# A minibinder against a bacterial MbtH family protein

The target was an MbtH family protein from bacteria.

Target sequence: MENTDTGEGVEDAYFVVVNDEEQHSIWAAGRPVPDGWRTVGEARDKAACLAYIEEHWTDMRPKSVRDALAASGGHHA

Starting binder: SNNSYKYLKIGRAAMKLISEIRRAVKKAKISEKSRRLNLKRLIAMRGLAEIAQKDKDGRDTLLEVAEDFERDVKDVPELGELAKRLREIIKQ

Here is the predicted structure of the unmutated complex.
Amino acid sequence: MENTDTGEGVEDAYFVVVNDEEQHSIWAAGRPVPDGWRTVGEARDKAACLAYIEEHWTDMRPKSVRDALAASGGHHA
Amino acid sequence: SNNSYKYLKIGRAAMKLISEIRRAVKKAKISEKSRRLNLKRLIAMRGLAEIAQKDKDGRDTLLEVAEDFERDVKDVPELGELAKRLREIIKQ
Repeated sequence: MENTDTGEGVEDAYFVVVNDEEQHSIWAAGRPVPDGWRTVGEARDKAACLAYIEEHWTDMRPKSVRDALAASGGHHA
Repeated sequence: SNNSYKYLKIGRAAMKLISEIRRAVKKAKISEKSRRLNLKRLIAMRGLAEIAQKDKDGRDTLLEVAEDFERDVKDVPELGELAKRLREIIKQ
């Protein structure tokens, strides 16, 4: 039976959150998501959120930086 | 207000140190399971450092994950020192 460890610990639930720069992080479920970030998928434990991030965010450079470097490549008189 | 500028500086300093730590974790003598977990923590911490520049709950969550990292790597000399520096930067 159990024990207890109890299901009251909803603070162990997290969301993966992603911003417009395609950066990823985790965020405790029960707190308002910060401006500029949005949840992806359902709440899950911290380890599952971390596994999702490892699989889906492979280029850590912010999207705006990647785009700016591509646009400015070779520009120079 | 004036705490906002402090949090911006903390987030930026943490992001720079996280990049250094990620390289150190890739080369450290730790188990593959520990390496994968800690690389995932560093990725999440980088995102939390972005949030922490503007949001106290972001800084608090960043500190929690940084403490998990420090606890897991305290026995690896080069990583333990870096993890302590990261926690100290975030906590100030």

All structures and outcomes here were computed, so each verdict rests on a predicted interface and none on an experiment.

## Binder helices 2 and 3 at the edges of the interface

The first candidate, R41K, ranked about level with the starting design. Arg41, on binder helix 2, had only grazed the target's Leu50, and lysine settled against it while keeping the positive charge. Nearby, binder Lys40 gained contacts with target Ile53 and Trp57, but it and binder Arg36 lost their salt bridges to target Glu54. The gains and losses may have cancelled. Like every candidate that brought no improvement, this one was set aside, leaving the starting design as the current lead.

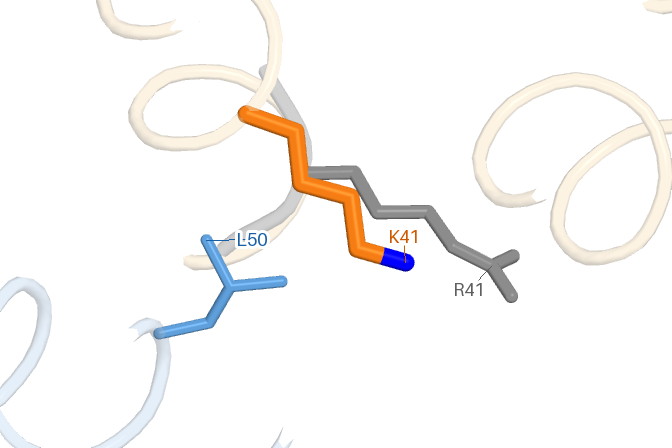
R41K beside target Leu50, with the old side chain in gray, the new one in orange and target residues in blue. Here and below, any dashes link polar atoms that lie close in one sampled model; a bond that most other predictions lack is treated as absent in the text.

D57H was predicted to be harmless. Asp57, on binder helix 3, lay against the target's Trp27 and Arg31 and formed a salt bridge with the arginine. Histidine kept both neighbors and offered Arg31 a hydrogen bond instead, suggesting that a polar group could stand in for the negative charge.

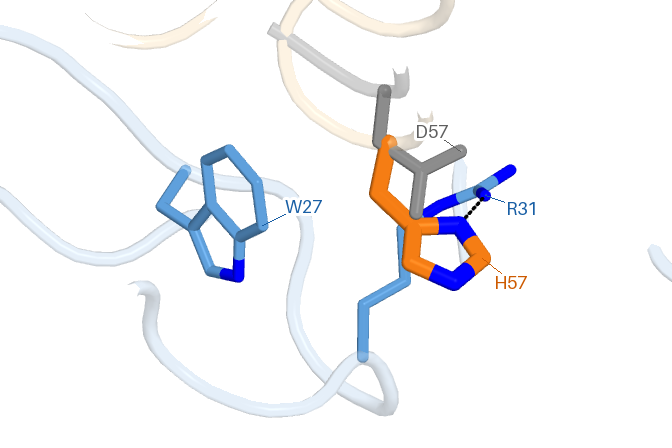
D57H with target Trp27 and Arg31.

With R46F/D57E, the modelled interface neither improved nor deteriorated. Binder Arg46 had brushed target Gln23, whereas phenylalanine met target Met60. Binder Glu57 stayed against target Trp27 and Arg31, with a backbone hydrogen bond to Arg31 replacing the salt bridge. The new hydrophobic contact brought no net benefit in this pairing.

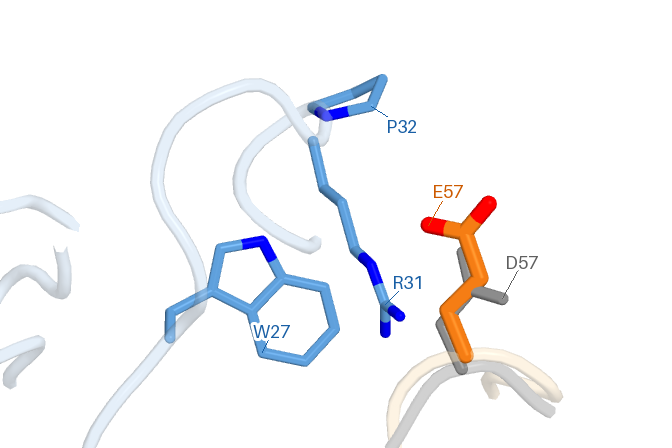
D57E with target Trp27, Arg31 and Pro32.

E50Q made no appreciable difference to predicted binding. Glu50, on binder helix 2, only skimmed the target's Gln23 and Trp37, and its uncharged counterpart did the same.

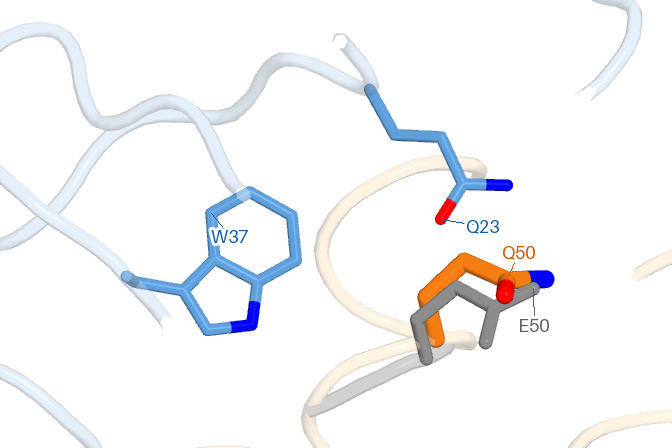
E50Q near target Gln23 and Trp37.

E50H also left the ranking about where it was. Histidine made no lasting contact with the target, so binder position 50 appeared to contribute little. Both mutations here lost the contact between binder Arg22 and target Met60 without evident cost.

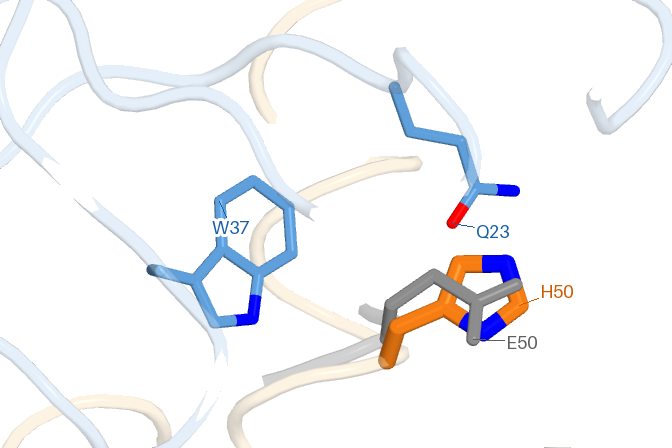
E50H near target Gln23 and Trp37.

## The region around target Lys46 and Leu50

K33E/K40Q was predicted to be neutral. Binder position 33 stayed clear of the target with either charge. Binder Lys40 had rested along target Leu50, Ala51 and Glu54, forming a salt bridge with the last. Glutamine kept Leu50 and Glu54 and made a hydrogen bond instead, hinting that the positive charge was dispensable.

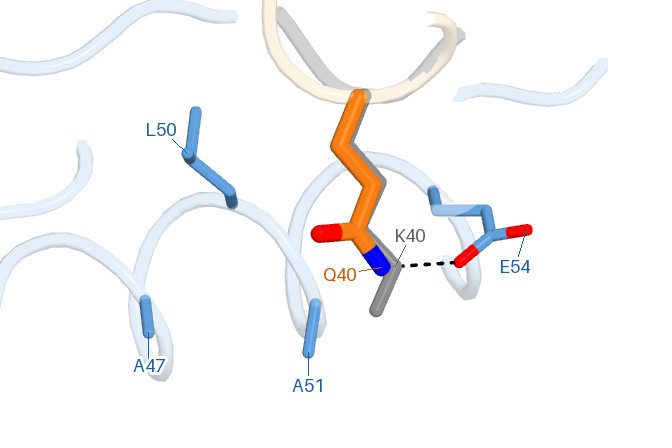
K40Q with target Ala47, Leu50, Ala51 and Glu54.

R41E was predicted to strengthen binding greatly, and it became the current lead. Where binder Arg41 had hardly reached target Leu50, glutamate lay against it and formed a salt bridge with target Lys46. Arginine and lysine both placed a positive charge near Lys46, so reversing it probably turned repulsion into attraction. Contacts also appeared elsewhere: binder Ala44 met target Ile26, binder Asp60 paired with target Arg31, and binder Thr61 reached target Ala28.

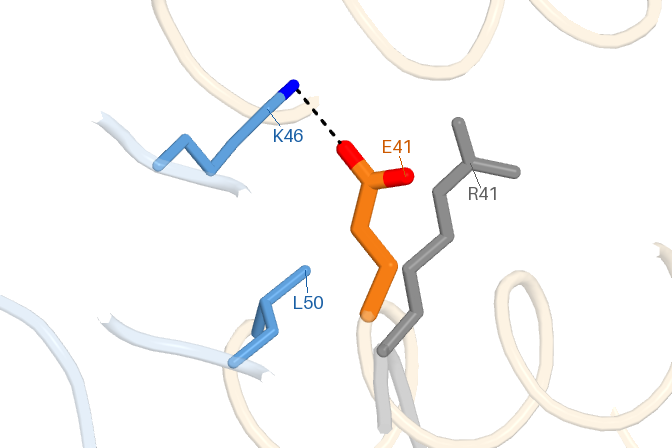
R41E with target Lys46 and Leu50.

The modelled interface deteriorated with V65S. Val65, on binder helix 3, had leaned on the ring of target Tyr14, and the smaller, polar serine held no contact. Binder Glu41 also lost its salt bridge, and binder Thr61 left target Trp27 and Ala28. New contacts with target Gln23 and Pro34 did not compensate, suggesting that the valine helped seat helix 3.

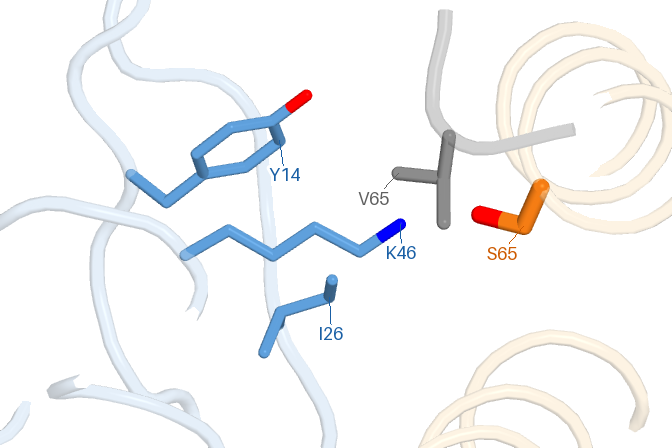
V65S with target Tyr14, Ile26 and Lys46.

E41S/A44V ranked worse than the current lead. Serine at binder position 41 gave up the salt bridge to target Lys46 and most of the contact with Leu50. Binder Val44 kept alanine's backbone hydrogen bond to target Ser25, but traded Ile26 for contacts with Ser25, Leu50 and Ile53, while helix 3 lost several contacts. The missing charge was a plausible cause, although the two mutations could not be separated.

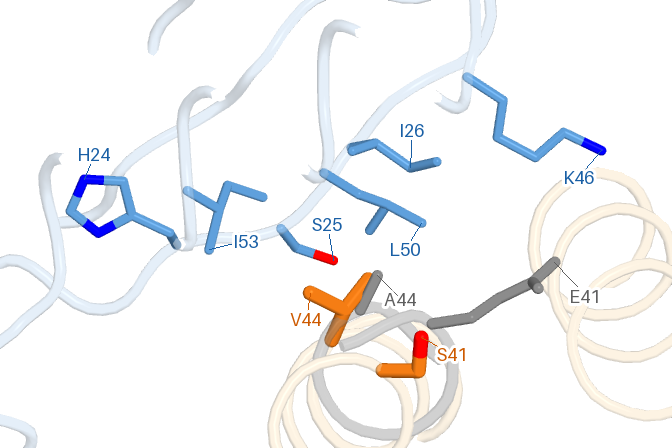
E41S/A44V with target Ser25, Ile26, Lys46, Leu50 and Ile53.

## The surface around target Trp27

L48F/I51P was predicted to destabilize the complex. On binder helix 2, Leu48 had touched target Ile26 and Trp27, while Ile51 covered target Trp27, Pro34 and Trp37. Phenylalanine spread onto Ile51's former partners, proline made no lasting contact, and the binder shifted, losing the Glu41 salt bridge and the Ala44 backbone hydrogen bond. Either the larger ring or a proline-distorted helix could have been responsible.

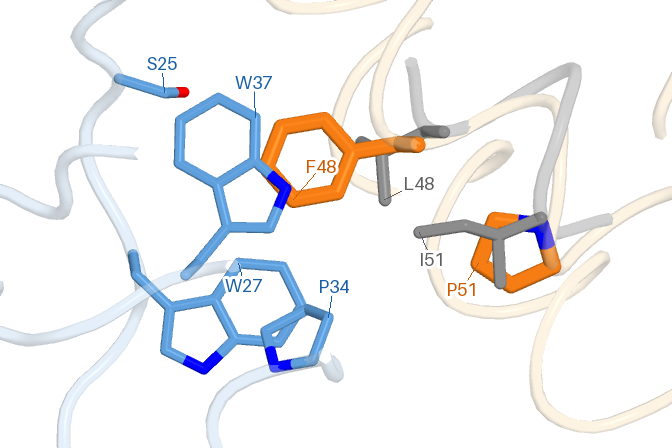
L48F/I51P with target Ser25, Trp27, Pro34 and Trp37, the old binder laid onto the new pose.

L48P ranked far worse. The binder could no longer be placed reliably on the target, so no new contacts could be read. Proline lacks the backbone NH needed for helical hydrogen bonding, and it probably disturbed helix 2 as well as removing leucine's fit against target Ile26 and Trp27.

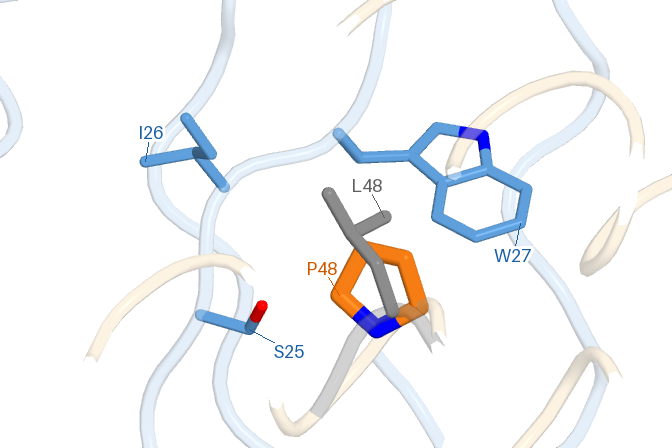
L48P near target Ser25, Ile26 and Trp27.

For D57I, the prediction was much weaker binding. Isoleucine still touched target Trp27 and Arg31 but could not reproduce the salt bridge made by binder Asp57. Binder Asp60, Thr61 and Val65 also lost contacts, with target Arg31, Ala28 and Tyr14 respectively. Since histidine and glutamate had been tolerated in the starting design, the likely problem was a branched, nonpolar side chain beside the charged arginine.

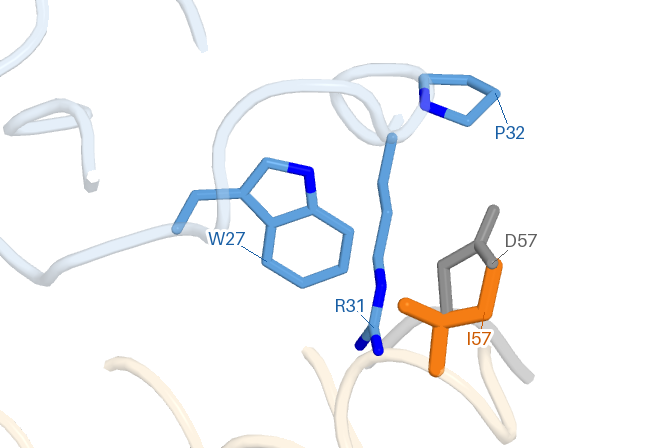
D57I with target Trp27, Arg31 and Pro32.

I51M/E64V was predicted to be very harmful. It replaced binder Ile51, which covered the hydrophobic patch at target Trp27, and binder Glu64, which had a hydrogen bond to target Tyr14 and a salt bridge to Arg31. Valine could make neither polar interaction, and methionine is longer and more flexible than isoleucine. No dependable arrangement of the complex emerged, and neither mutation could be singled out.

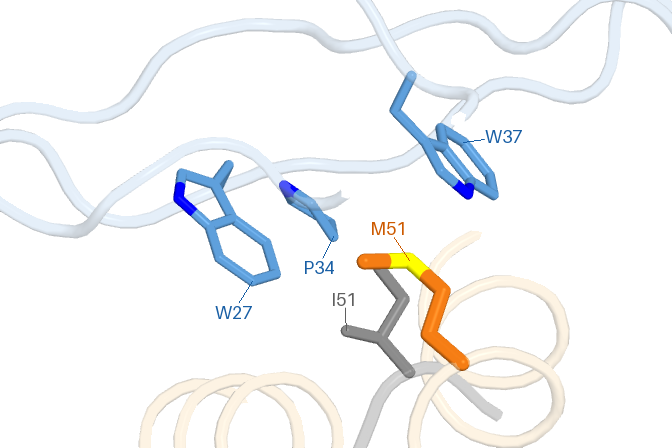
I51M near target Trp27, Pro34 and Trp37.

## Across the face from target Glu54 to Arg31

K40M was predicted to stabilize the complex and took over as the current lead, with Glu41 retained. In the previous lead, binder Lys40 had touched only target Glu54, without a salt bridge. Methionine reached target Leu50 and Ile53 too, and its long, uncharged chain probably suited those hydrophobic residues better. On helix 3, binder Asp57 and Asp60 lost their salt bridges to target Arg31, while binder Thr61 gained a hydrogen bond to it.

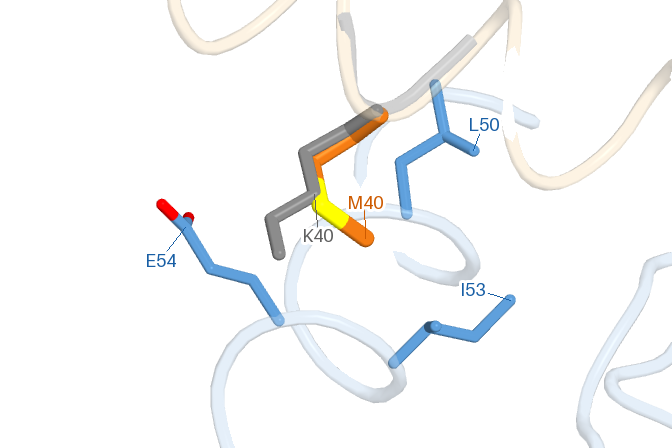
K40M with target Leu50, Ile53 and Glu54.

Predicted binding weakened with I51L/D60E. Binder Leu51 touched the same target residues as isoleucine: Trp27, Pro34 and Trp37. Binder Glu60 made fuller contact with target Arg31 than aspartate had, binder Asp57 regained its salt bridge, and binder Thr61 switched its hydrogen bond from Arg31 to the backbone of target Ala28. These contacts did not explain the decline.

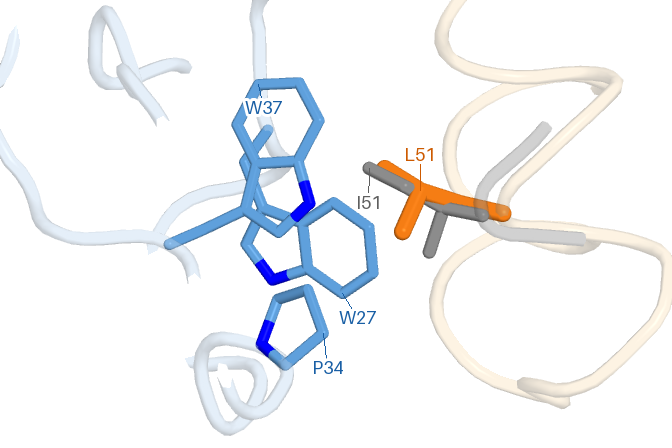
I51L with target Trp27, Pro34 and Trp37.

The modelled interface deteriorated sharply with L48W. Binder Leu48 had fitted against target Ile26 and Trp27, but with tryptophan the binder's position became uncertain. The large indole ring was probably too bulky, consistent with the shift seen in the phenylalanine-containing candidate.

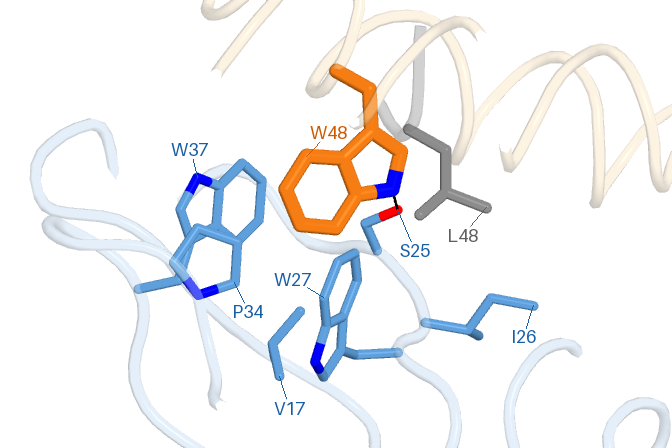
L48W near target Ser25, Ile26, Trp27, Pro34 and Trp37.

G47V/D57N ranked better and became the current lead, adding to Met40 and Glu41. Gly47, on binder helix 2, had scarcely reached target Ser25, whereas valine nestled against target Ser25, Trp37 and Trp57. Binder Asn57 remained polar and kept aspartate's contacts with target Trp27 and Arg31. Binder Met40 reached target Met60 and binder Asp60 recovered its salt bridge, though binder Ala44 and Leu48 left target Ile26. Filling space beside the tryptophans was an attractive explanation, but neither mutation was tried alone.

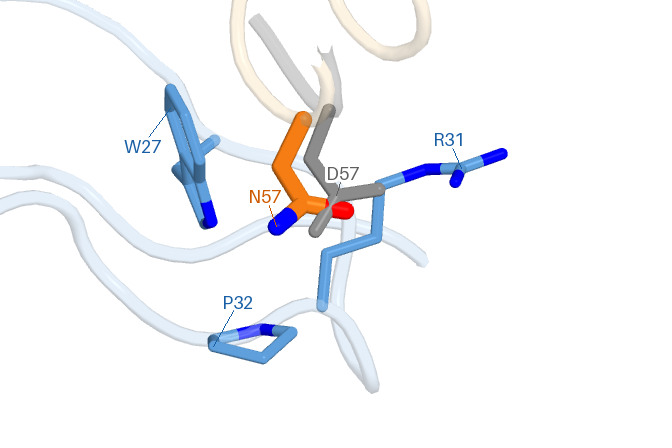
D57N with target Trp27, Arg31 and Pro32.

D60E on its own was predicted to be harmless and was not kept. Glutamate stayed against target Arg31 but lost the salt bridge made by binder Asp60. This tolerance pointed toward I51L as the cause of the earlier paired decline, although the lead had changed in between.

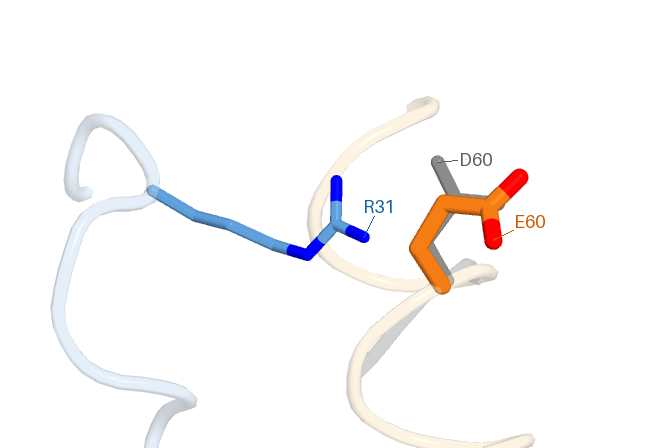
D60E beside target Arg31.

## The whole interface

The best design carried K40M/R41E/G47V/D57N. It ranked far above the starting design, and its interface was predicted with confidence.

Final binder: SNNSYKYLKIGRAAMKLISEIRRAVKKAKISEKSRRLNLMELIAMRVLAEIAQKDKNGRDTLLEVAEDFERDVKDVPELGELAKRLREIIKQ

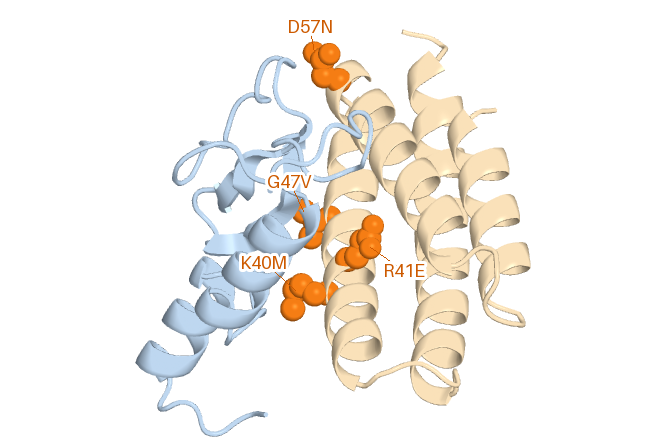
The final complex, with the target in pale blue, the binder in pale orange and side chains that differ from the start as orange spheres.

The predictions favored a closely fitted hydrophobic stripe on binder helix 2. Met40 covered target Leu50, Ile53 and Met60, Ile43 met target Trp57 and Met60, and Val47 sat against target Trp37 and Trp57. Leu48 and Ile51 completed the stripe over target Trp27, with Ala44 holding a backbone hydrogen bond to target Ser25. On helix 3, the hydrophobic binder Val65 against target Tyr14 was preferred to serine.

Around this core, the predictions favored acidic partners for the target's positive charges. The clearest case was binder Glu41 opposite target Lys46, which also paired with binder Asp68 and Asp72. Target Arg31 was met by binder Asp60 and Glu64, while binder position 57 appeared to need polarity more than charge. Binder position 50 was permissive.

The changes to avoid, by these predictions, were a return to positive charge at binder position 41, proline or tryptophan at 48, isoleucine at 57 and serine at 65. Ile51 also seemed best left alone, though each candidate that replaced it carried a second mutation.